The binder covered a charged helical face of a PB1 domain-containing protein from Opisthorchiidae, together with the neighbouring loops and part of a strand. It was an antibody Fv, with heavy and light chains each numbered sequentially. All structures were predictions, and effects on binding were inferred from the scoring of their interfaces, not measured.

Target sequence, possibly one domain of the protein: MPVVKIHLKLPEPKKPEVCRWTPNKPLNDLTIKDIHNRCEKMDDGTYDNYSIRWNDGTDMCLITNNDQLREAIRLQRAKIKDTEEEFSFYVEAHPPVKSAGGRPAARPR

Starting design: VH: QVQLQESGPGLVKPSETLSLTCSVSGASISYNSLIWIRQPAGKGLEWIGRFRQFGIADYNPSLRSRVTMSVDTSKNQFSLKLTSVTAADTAVYYCARRVVSTEKGSREVYWGQGTLVTVSS VL: DIQMTQSPATLSASVGDRVSITCRASQSIETYLAWYQQKPGKAPKLLIYKASNLQSGVPSRFSGSGSGSEFTLTISSLQPDDFAIYYCQQYDGDYWTFGQGTKVEIK

Backbone model:
């Protein structure tokens, strides 16, 4: 079973964390929910807001849905078939948004 | 101070749709885990579902075919719909919100006070 | 489906007693277990998260232990305020489940 490496960047002053993870399903069945759940376990449920990216060799490409995740896995697999590197995702945790007052809160800026 | 308040009809007829809204004050609900839980009289707690960012929703498998959660960030509210209700759906319904205490780094769960919904003819 | 089973269902005790409540999971949930206290007519209150971490503002007489599939909530010296129903709750999987509850009542 392939190993997934999660590189979790936490808000300052916390240091980044890296976890090696062997999912209990094939990579083609992996979902963004699975990655969010793993990140929640890595930070003990501290954060609910994550941005997921993968490195295509040139850019850090955003993943926001399962179609993008499947594409990232397909392309990453094709590029590393002759190496023993793990499938890597780069995740940034964002702090919770606080309301400024008694009115309904707005999206963070 | 974060406060959650459930609102909606206290009486729903069998086969109709139960609809509840949770209004949140003192904090934004954006990018948070938003939760519904229920408790029938004299019984234990039953988790209904959780809604997260990117439309990630998880529902109790026994309720999944009948339940929908939704979010209105402009009103700072989130909602529950449960279709085709029966007497077994009579319960106190709680909304809840999971948040991190930035001061202590601890996990906090804020609960509403609960609202009784009775399913009866 | 991860089922949570609490024992005992009812526990009779006196003020000052040390009491323990056990929660068993149908499969390993590592340490992703919370304990809640609920009093009549009130919403549940989080006591312990990640099996052993005391939530802010919870008295130190409460403690949690265990990992894998067996967990224990201990109250070292019962106070009058502690007579309530206690629930364990797993949050390891996609959906969460509660134990059936343990009522701690006056002997």
């Amino acid at each position: 079973m392939p190993v997934v490496k999660i590189h979790l960047k936490l808000p300052e002053p916390k240091k980044p964390e890296v976890c090696r993870w062997t999912p209990n399903k094939p990579l083609n069945d992996l979902t963004i929910k699975d990655i969010h759940n793993r990140c929640e376990k890595m930070d003990d449920g501290t954060y609910d807001n994550y941005s997921i990216r993968w490195n295509d060799g040139t850019d850090m490409c955003l993943i926001t849905n399962n179609d993008q995740l499947r594409e990232a896995i397909r392309l990453q697999r094709a590029k590393i078939k002759d190496t023993e590197e793990e499938f890597s995702f780069y995740v940034e945790a964002h702090p919770p948004v606080k309301s400024a007052g008694g009115r309904p809160a707005a999206r963070p800026r | 101070q974060v406060q959650l308040q459930e609102s909606g009809p206290g009486l729903v007829k069998p086969s109709e749709t139960l609809s509840l809204t949770c209004s949140v004050s003192g904090a934004s609900i954006s990018y948070n885990s938003l939760i519904w839980i229920r408790q029938p009289a004299g019984k234990g707690l039953e988790w209904i579902g959780r809604f997260r960012q990117f439309g990630i929703a998880d529902y109790n498998p026994s309720l999944r075919s009948r339940v929908t959660m939704s979010v209105d960030t402009s009103k700072n509210q989130f909602s529950l719909k449960l279709t085709s209700v029966t007497a077994a759906d009579t319960a106190v319904y709680y909304c809840a919100r999971r948040v991190v205490s930035t001061e202590k780094g601890s996990r906090e769960v804020y609960w509403g006070q609960g609202t009784l919904v009775t399913v009866s003819s | 489906d991860i089922q949570m089973t609490q024992s005992p269902a009812t526990l009779s005790a006196s003020v000052g007693d040390r009491v323990s409540i056990t929660c068993r999971a149908s499969q390993s949930i590592e340490t992703y277990l919370a304990w809640y206290q609920q009093k009549p007519g009130k919403a549940p209150k989080l006591l312990i998260y990640k099996a052993s971490n005391l939530q802010s503002g919870v008295p130190s007489r409460f403690s949690g232990s265990g990992s894998g599939s067996e967990f224990t909530l201990t109250i070292s010296s019962l106070q009058p305020d502690d007579f309530a129903i206690y629930y364990c709750q797993q949050y390891d999987g996609d959906y969460w489940t509660f134990g059936q509850g343990t009522k701690v009542e006056i002997k």

At the start, heavy CDR-H2 lay against the target helix, with heavy F54 and I56 packed around target H36, heavy R52 paired with target E40, and heavy D58 with target K33. Heavy CDR-H1 and CDR-H3 met the loop containing target T46, D48 and N49. The light chain reached target N37, K41 and D44.

The first step, heavy S33G + light Y32F, gave a large predicted loss. In the starting design, the backbone of heavy S33 hydrogen-bonded to target D48, while light Y32 packed on target K41 and bonded to its backbone. Phenylalanine lacks the tyrosine hydroxyl, and glycine may have loosened CDR-H1. The variant could not be placed reliably on the target, and the effects of the two mutations could not be separated.

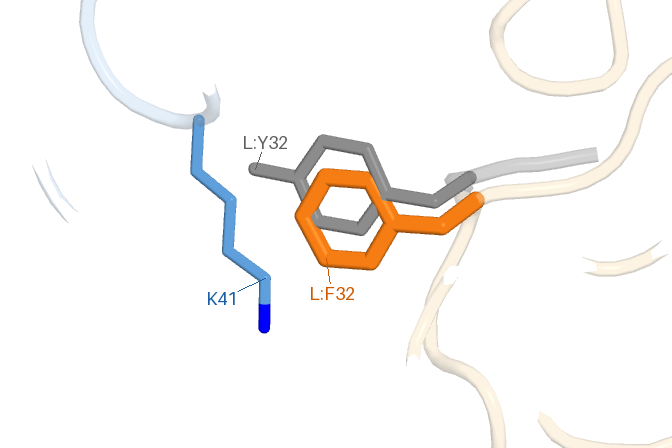
Light Y32F near target K41, with the variant laid onto the earlier pose; in the close-ups, the old side chain is gray, the new one orange and the target's residues blue. Each close-up shows one of several predicted models, with close polar atoms joined by dashes; the discussion ignores those that don't recur across predictions.

Heavy S33T alone was far superior by the score and became the running best. The threonine only grazed target D48, without the earlier backbone hydrogen bond, and heavy R50 and R98 lost their salt bridges to target E40. New packing joined heavy F54 to target I52, heavy S28 to target P104 and heavy Y31 to target R107. The β-branched residue may have settled the loops differently, but its own contacts did not explain the gain.

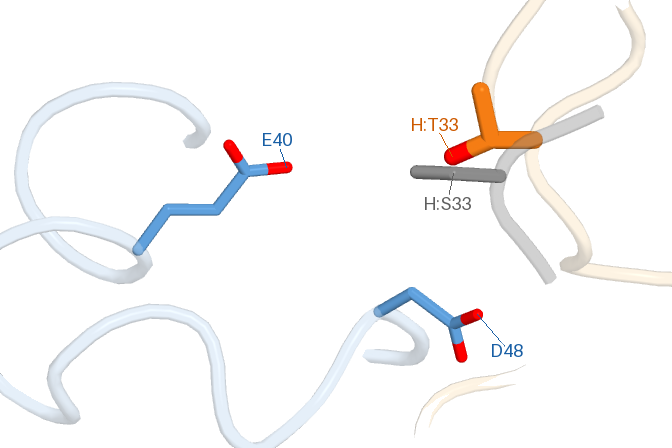
Heavy S33T with target E40 and D48.

With heavy G105L, predicted affinity was much lower. The CDR-H3 glycine had made no consistent contact, and the leucine only brushed target T46 and Y47. The binder shifted, and heavy Q53 lost its hydrogen bond to target N49, which instead bonded to the CDR-H1 backbone. The loop may have depended on the small size or backbone freedom of glycine.

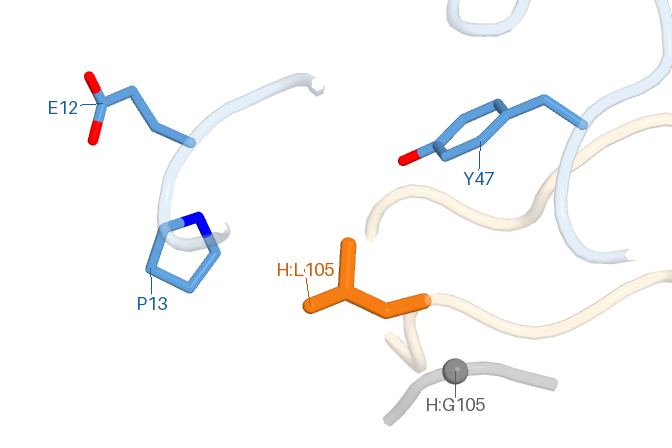
Heavy G105L with target E12, P13 and Y47, the old binder laid onto the new pose.

Heavy F54L + light Y32S was predicted to be strongly damaging. Heavy F54 had packed against target I32, H36, I52 and T64, whereas light Y32 now lay only loosely against target K41 and D44. No dependable complex was obtained for the variant. Losing the broad phenyl ring from a largely nonpolar site was a plausible cause, though the serine could also have contributed.

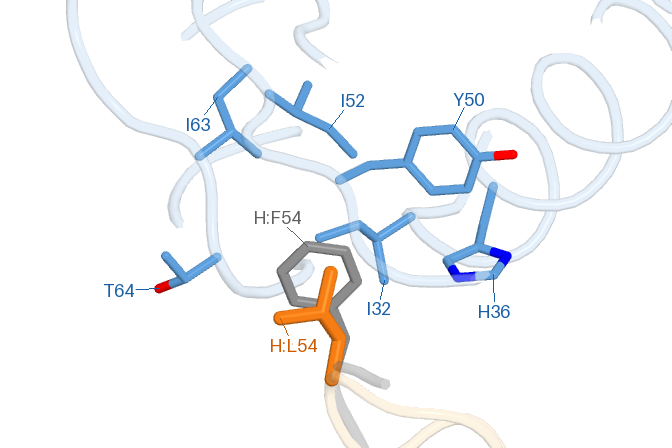
Heavy F54L with target I32, H36, Y50, I52, I63 and T64, the variant laid onto the earlier pose.

Heavy R98K + heavy V99T produced a predicted gain, and both mutations were carried forward. The arginine had scarcely reached target D48. The lysine packed on it, formed a salt bridge with it and hydrogen-bonded to the backbone of target G45, T46 and Y47. A compact ammonium group probably suited this cluster of oxygens better than a flat guanidinium. Heavy T99 made only glancing contacts where valine had made no lasting ones. Nearby, heavy T33 gained a hydrogen bond to target D48, and heavy V100 packed on target Y47 and P96.

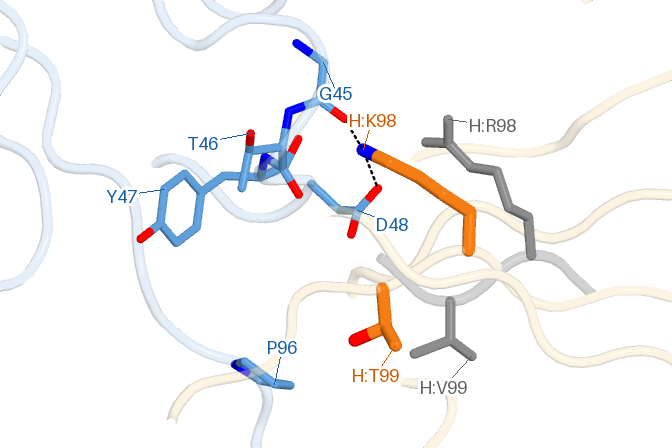
Heavy R98K + heavy V99T with target G45, T46, Y47, D48 and P96.

The next step, heavy A57T + light D92F, was predicted to be neutral and was not retained. Heavy position 57 stayed clear of the target. Light D92 gave up its salt bridge to target K41, but the phenylalanine packed on that lysine and bonded to it through the backbone. Lysine offers a hydrocarbon stem as well as a charge, so one kind of contact may have compensated for the other.

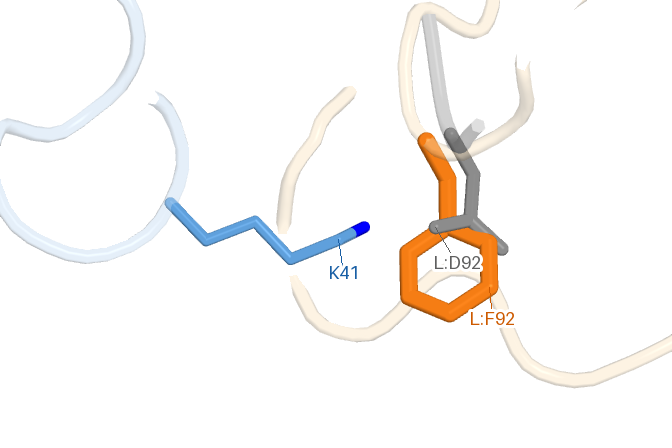
Light D92F with target K41.

Heavy N32H + light Y32L + light Q55A was predicted to be beneficial and became the running best. Heavy N32 had only skimmed target D48, whereas the histidine ring packed on target P96. Light position 32 moved its packing from target K41 to D44, and light E30 formed a salt bridge with K41, though it also approached the like charge of D44. Light position 55 was away from the target throughout. The new packing and ion pair may have outweighed a lost bond from heavy K98 to the target Y47 backbone, but no single mutation could be credited.

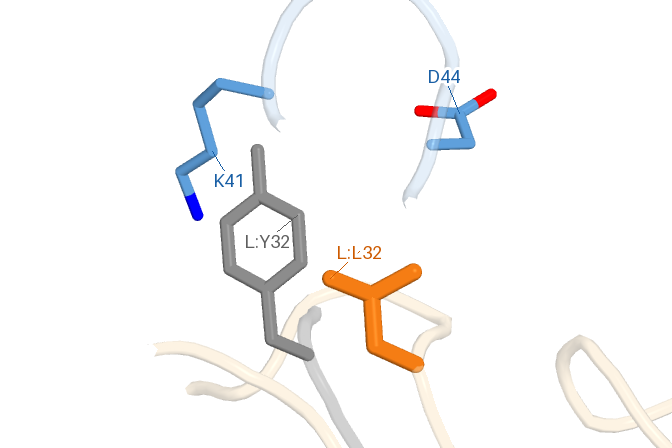
Light Y32L with target K41 and D44.

Predicted affinity was essentially unchanged by heavy A27V + heavy D58S, and the running best stood. The valine gained only marginal contact with target S99 and G101. The serine gave up the aspartate's salt bridge to target K33, while a close approach between that lysine and the like-charged heavy R52 also disappeared. These changes may have offset each other, suggesting that the heavy D58 salt bridge was dispensable here.

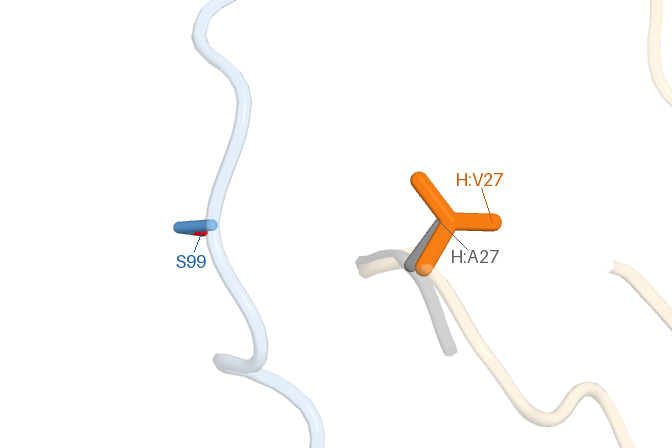
Heavy A27V with target S99.

Heavy G26N + heavy S28Y + heavy I56Q was far inferior by the score. Like the glycine before it, heavy N26 hardly engaged the target's C-terminal tail, while heavy Y28 added packing on target P104. Heavy I56 had packed on target K33 and H36; the glutamine kept the former contact and hydrogen-bonded to the latter. Heavy F54 lost its packing on target I52, and light D94 its salt bridge to target K33. A polar residue may have disturbed the packing against the helix, although replacing the glycine could also have strained CDR-H1.

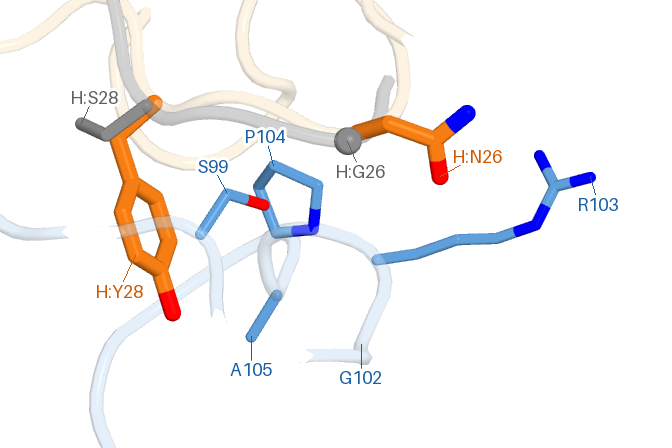
Heavy S28Y + heavy G26N with target S99, G102, R103, P104 and A105.

The single mutation heavy K98M was predicted to be highly deleterious. Methionine resembles lysine in length but has neither its charge nor its hydrogen-bond donors. The salt bridge to target D48 and the bonds to the backbone of target G45 and T46 vanished, the binder moved, and heavy V100 came away from target T46 and P96. This supported the view that the lysine's ammonium group anchored CDR-H3 on the target loop.

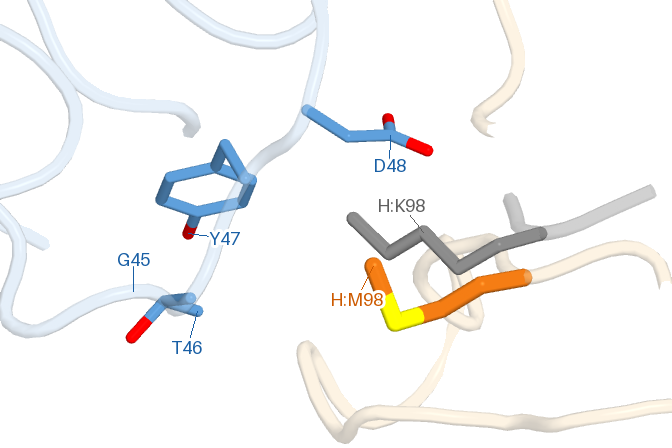
Heavy K98M with target G45, T46, Y47 and D48.

Light L32H was predicted to be tolerated, with no advantage over the running best. Histidine packed on target D44 as leucine had, so either side chain appeared adequate there. The salt bridge from light K50 to target D44 was lost without evident cost.

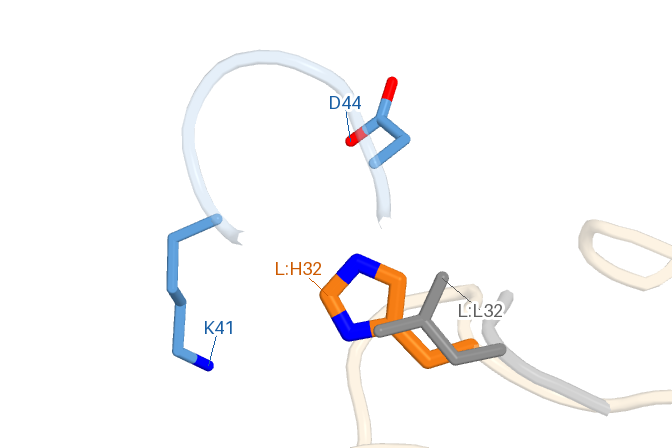
Light L32H with target K41 and D44.

Heavy S28A + heavy D58G + light K50E led to a large predicted loss. Heavy S28 had no persistent contact, but heavy D58 had paired with target K33 and light K50 with target D44. The variant's position on the target was uncertain. Since each salt bridge had been lost earlier at little cost, repulsion between the new glutamate and target D44, or added flexibility from the glycine, seemed a likelier cause.

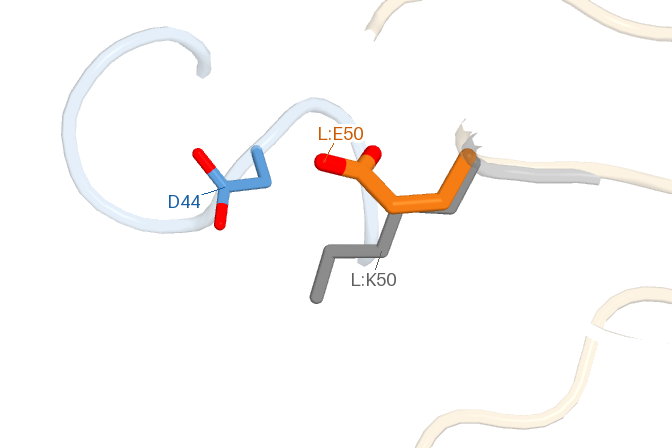
Light K50E with target D44, the variant laid onto the earlier pose.

For heavy S28Q + heavy H32K + heavy F54I, predicted affinity was far lower. Heavy S28 had been off the interface, but the other mutations removed the ring that packed on target P96 and the ring seated among target I32, H36, I52 and T64. No reliable binding arrangement emerged. As with leucine, an aliphatic residue at heavy position 54 may have filled the site poorly, but neither replacement was tested alone.

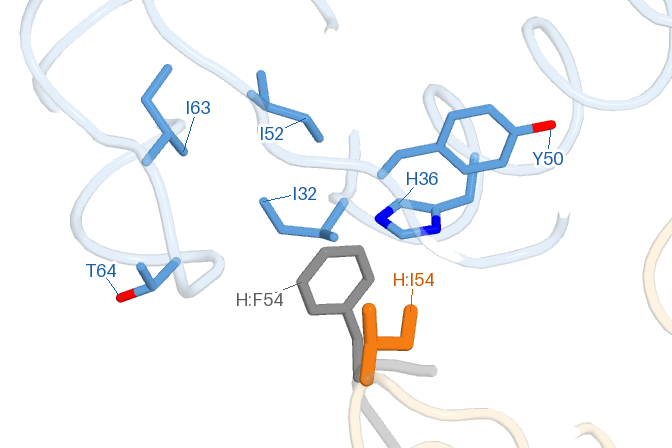
Heavy F54I with target I32, H36, Y50, I52, I63 and T64.

Heavy Y31G + light L32Y was inferior by the score. Heavy Y31 had packed on target N49, which the glycine barely reached. The restored light tyrosine kept the packing on target D44 and added both packing and a hydrogen bond to the backbone at target K41. The contacts therefore pointed more toward the missing heavy-chain ring, although the pair left this unresolved.

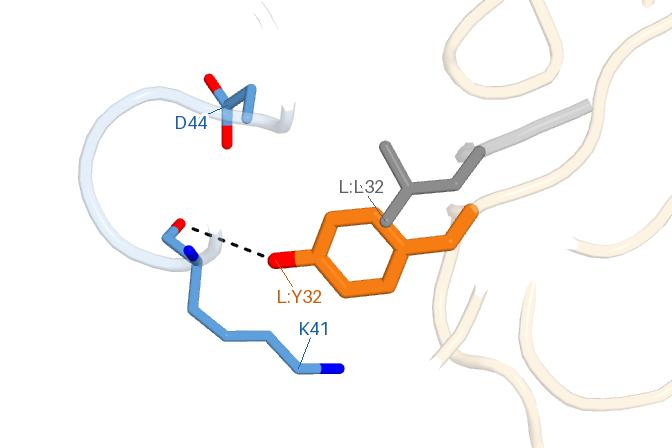
Light L32Y with target K41 and D44.

Light Y91L was predicted to be deleterious. The tyrosine had made only slight contact with target D44, and the leucine made no stable contact. Elsewhere, heavy K98 stopped packing on target D48, and heavy Q53 on target Y50. The tyrosine may thus have acted indirectly, by supporting the neighbouring heavy-chain loops.

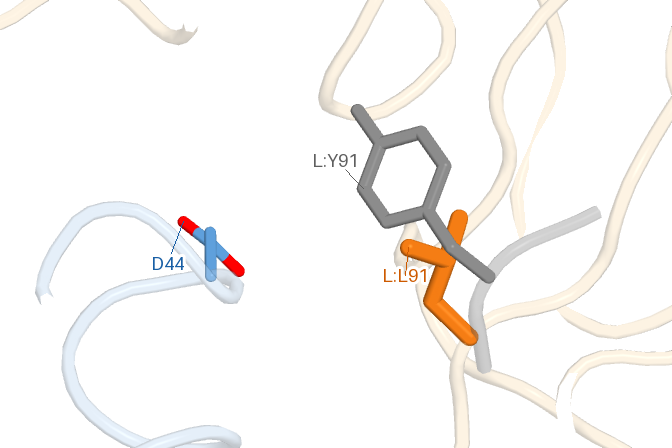
Light Y91L with target D44.

Heavy S28T + light D94E was about equal to the running best by the score and was not kept. Neither residue at heavy position 28 engaged the target. The glutamate preserved the aspartate's salt bridge to target K33 and hydrogen bond to target N37, and added packing on K33. The site appeared to accept a carboxylate at either length.

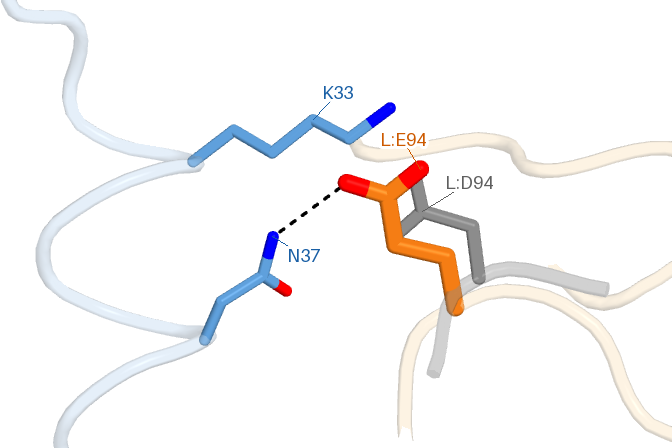
Light D94E with target K33 and N37.

The best design overall carried heavy N32H + S33T + R98K + V99T and light Y32L + Q55A. It was far superior to the start by the score, and its interface was predicted with confidence.

Final design: VH: QVQLQESGPGLVKPSETLSLTCSVSGASISYHTLIWIRQPAGKGLEWIGRFRQFGIADYNPSLRSRVTMSVDTSKNQFSLKLTSVTAADTAVYYCARKTVSTEKGSREVYWGQGTLVTVSS VL: DIQMTQSPATLSASVGDRVSITCRASQSIETLLAWYQQKPGKAPKLLIYKASNLASGVPSRFSGSGSGSEFTLTISSLQPDDFAIYYCQQYDGDYWTFGQGTKVEIK

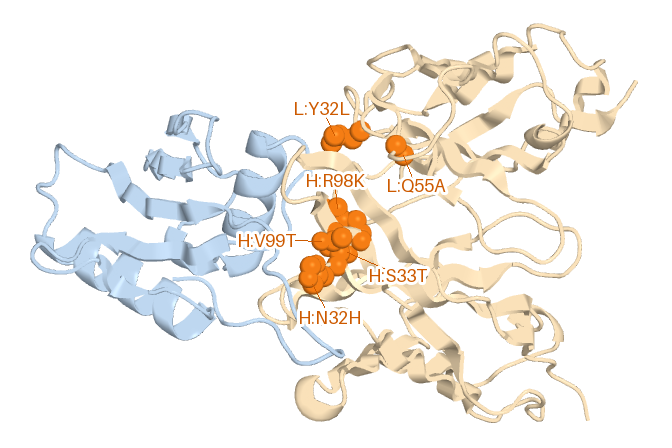
The whole final complex, with the target in pale blue, the binder in pale orange and side chains that differ from the start as orange spheres.

Taken together, the predictions favored a binder that held both the target's G45–D48 loop and its helix. At the loop, they favored lysine at heavy 98, supported by threonine at heavy 33, valine at heavy 100 and a tyrosine at heavy 31 against target N49. Histidine at heavy 32 supplied packing on target P96. At the helix and adjoining strand, they favored phenylalanine at heavy 54 and a nonpolar residue at heavy 56, though the evidence came from combined mutations. Heavy R52 and Q53 supplied polar contacts with target N37, E40, N49 and Y50 but were never varied.

The light-chain contacts were more permissive, accepting leucine or histidine at 32, aspartate or phenylalanine at 92, and either acid at 94. The predictions argued against an uncharged residue at heavy 98, a bulky one in place of heavy G105 and loss of the light Y91 ring, and, less certainly, against an acid at light 50 facing target D44. Added contacts with the target's C-terminal tail brought no consistent predicted benefit.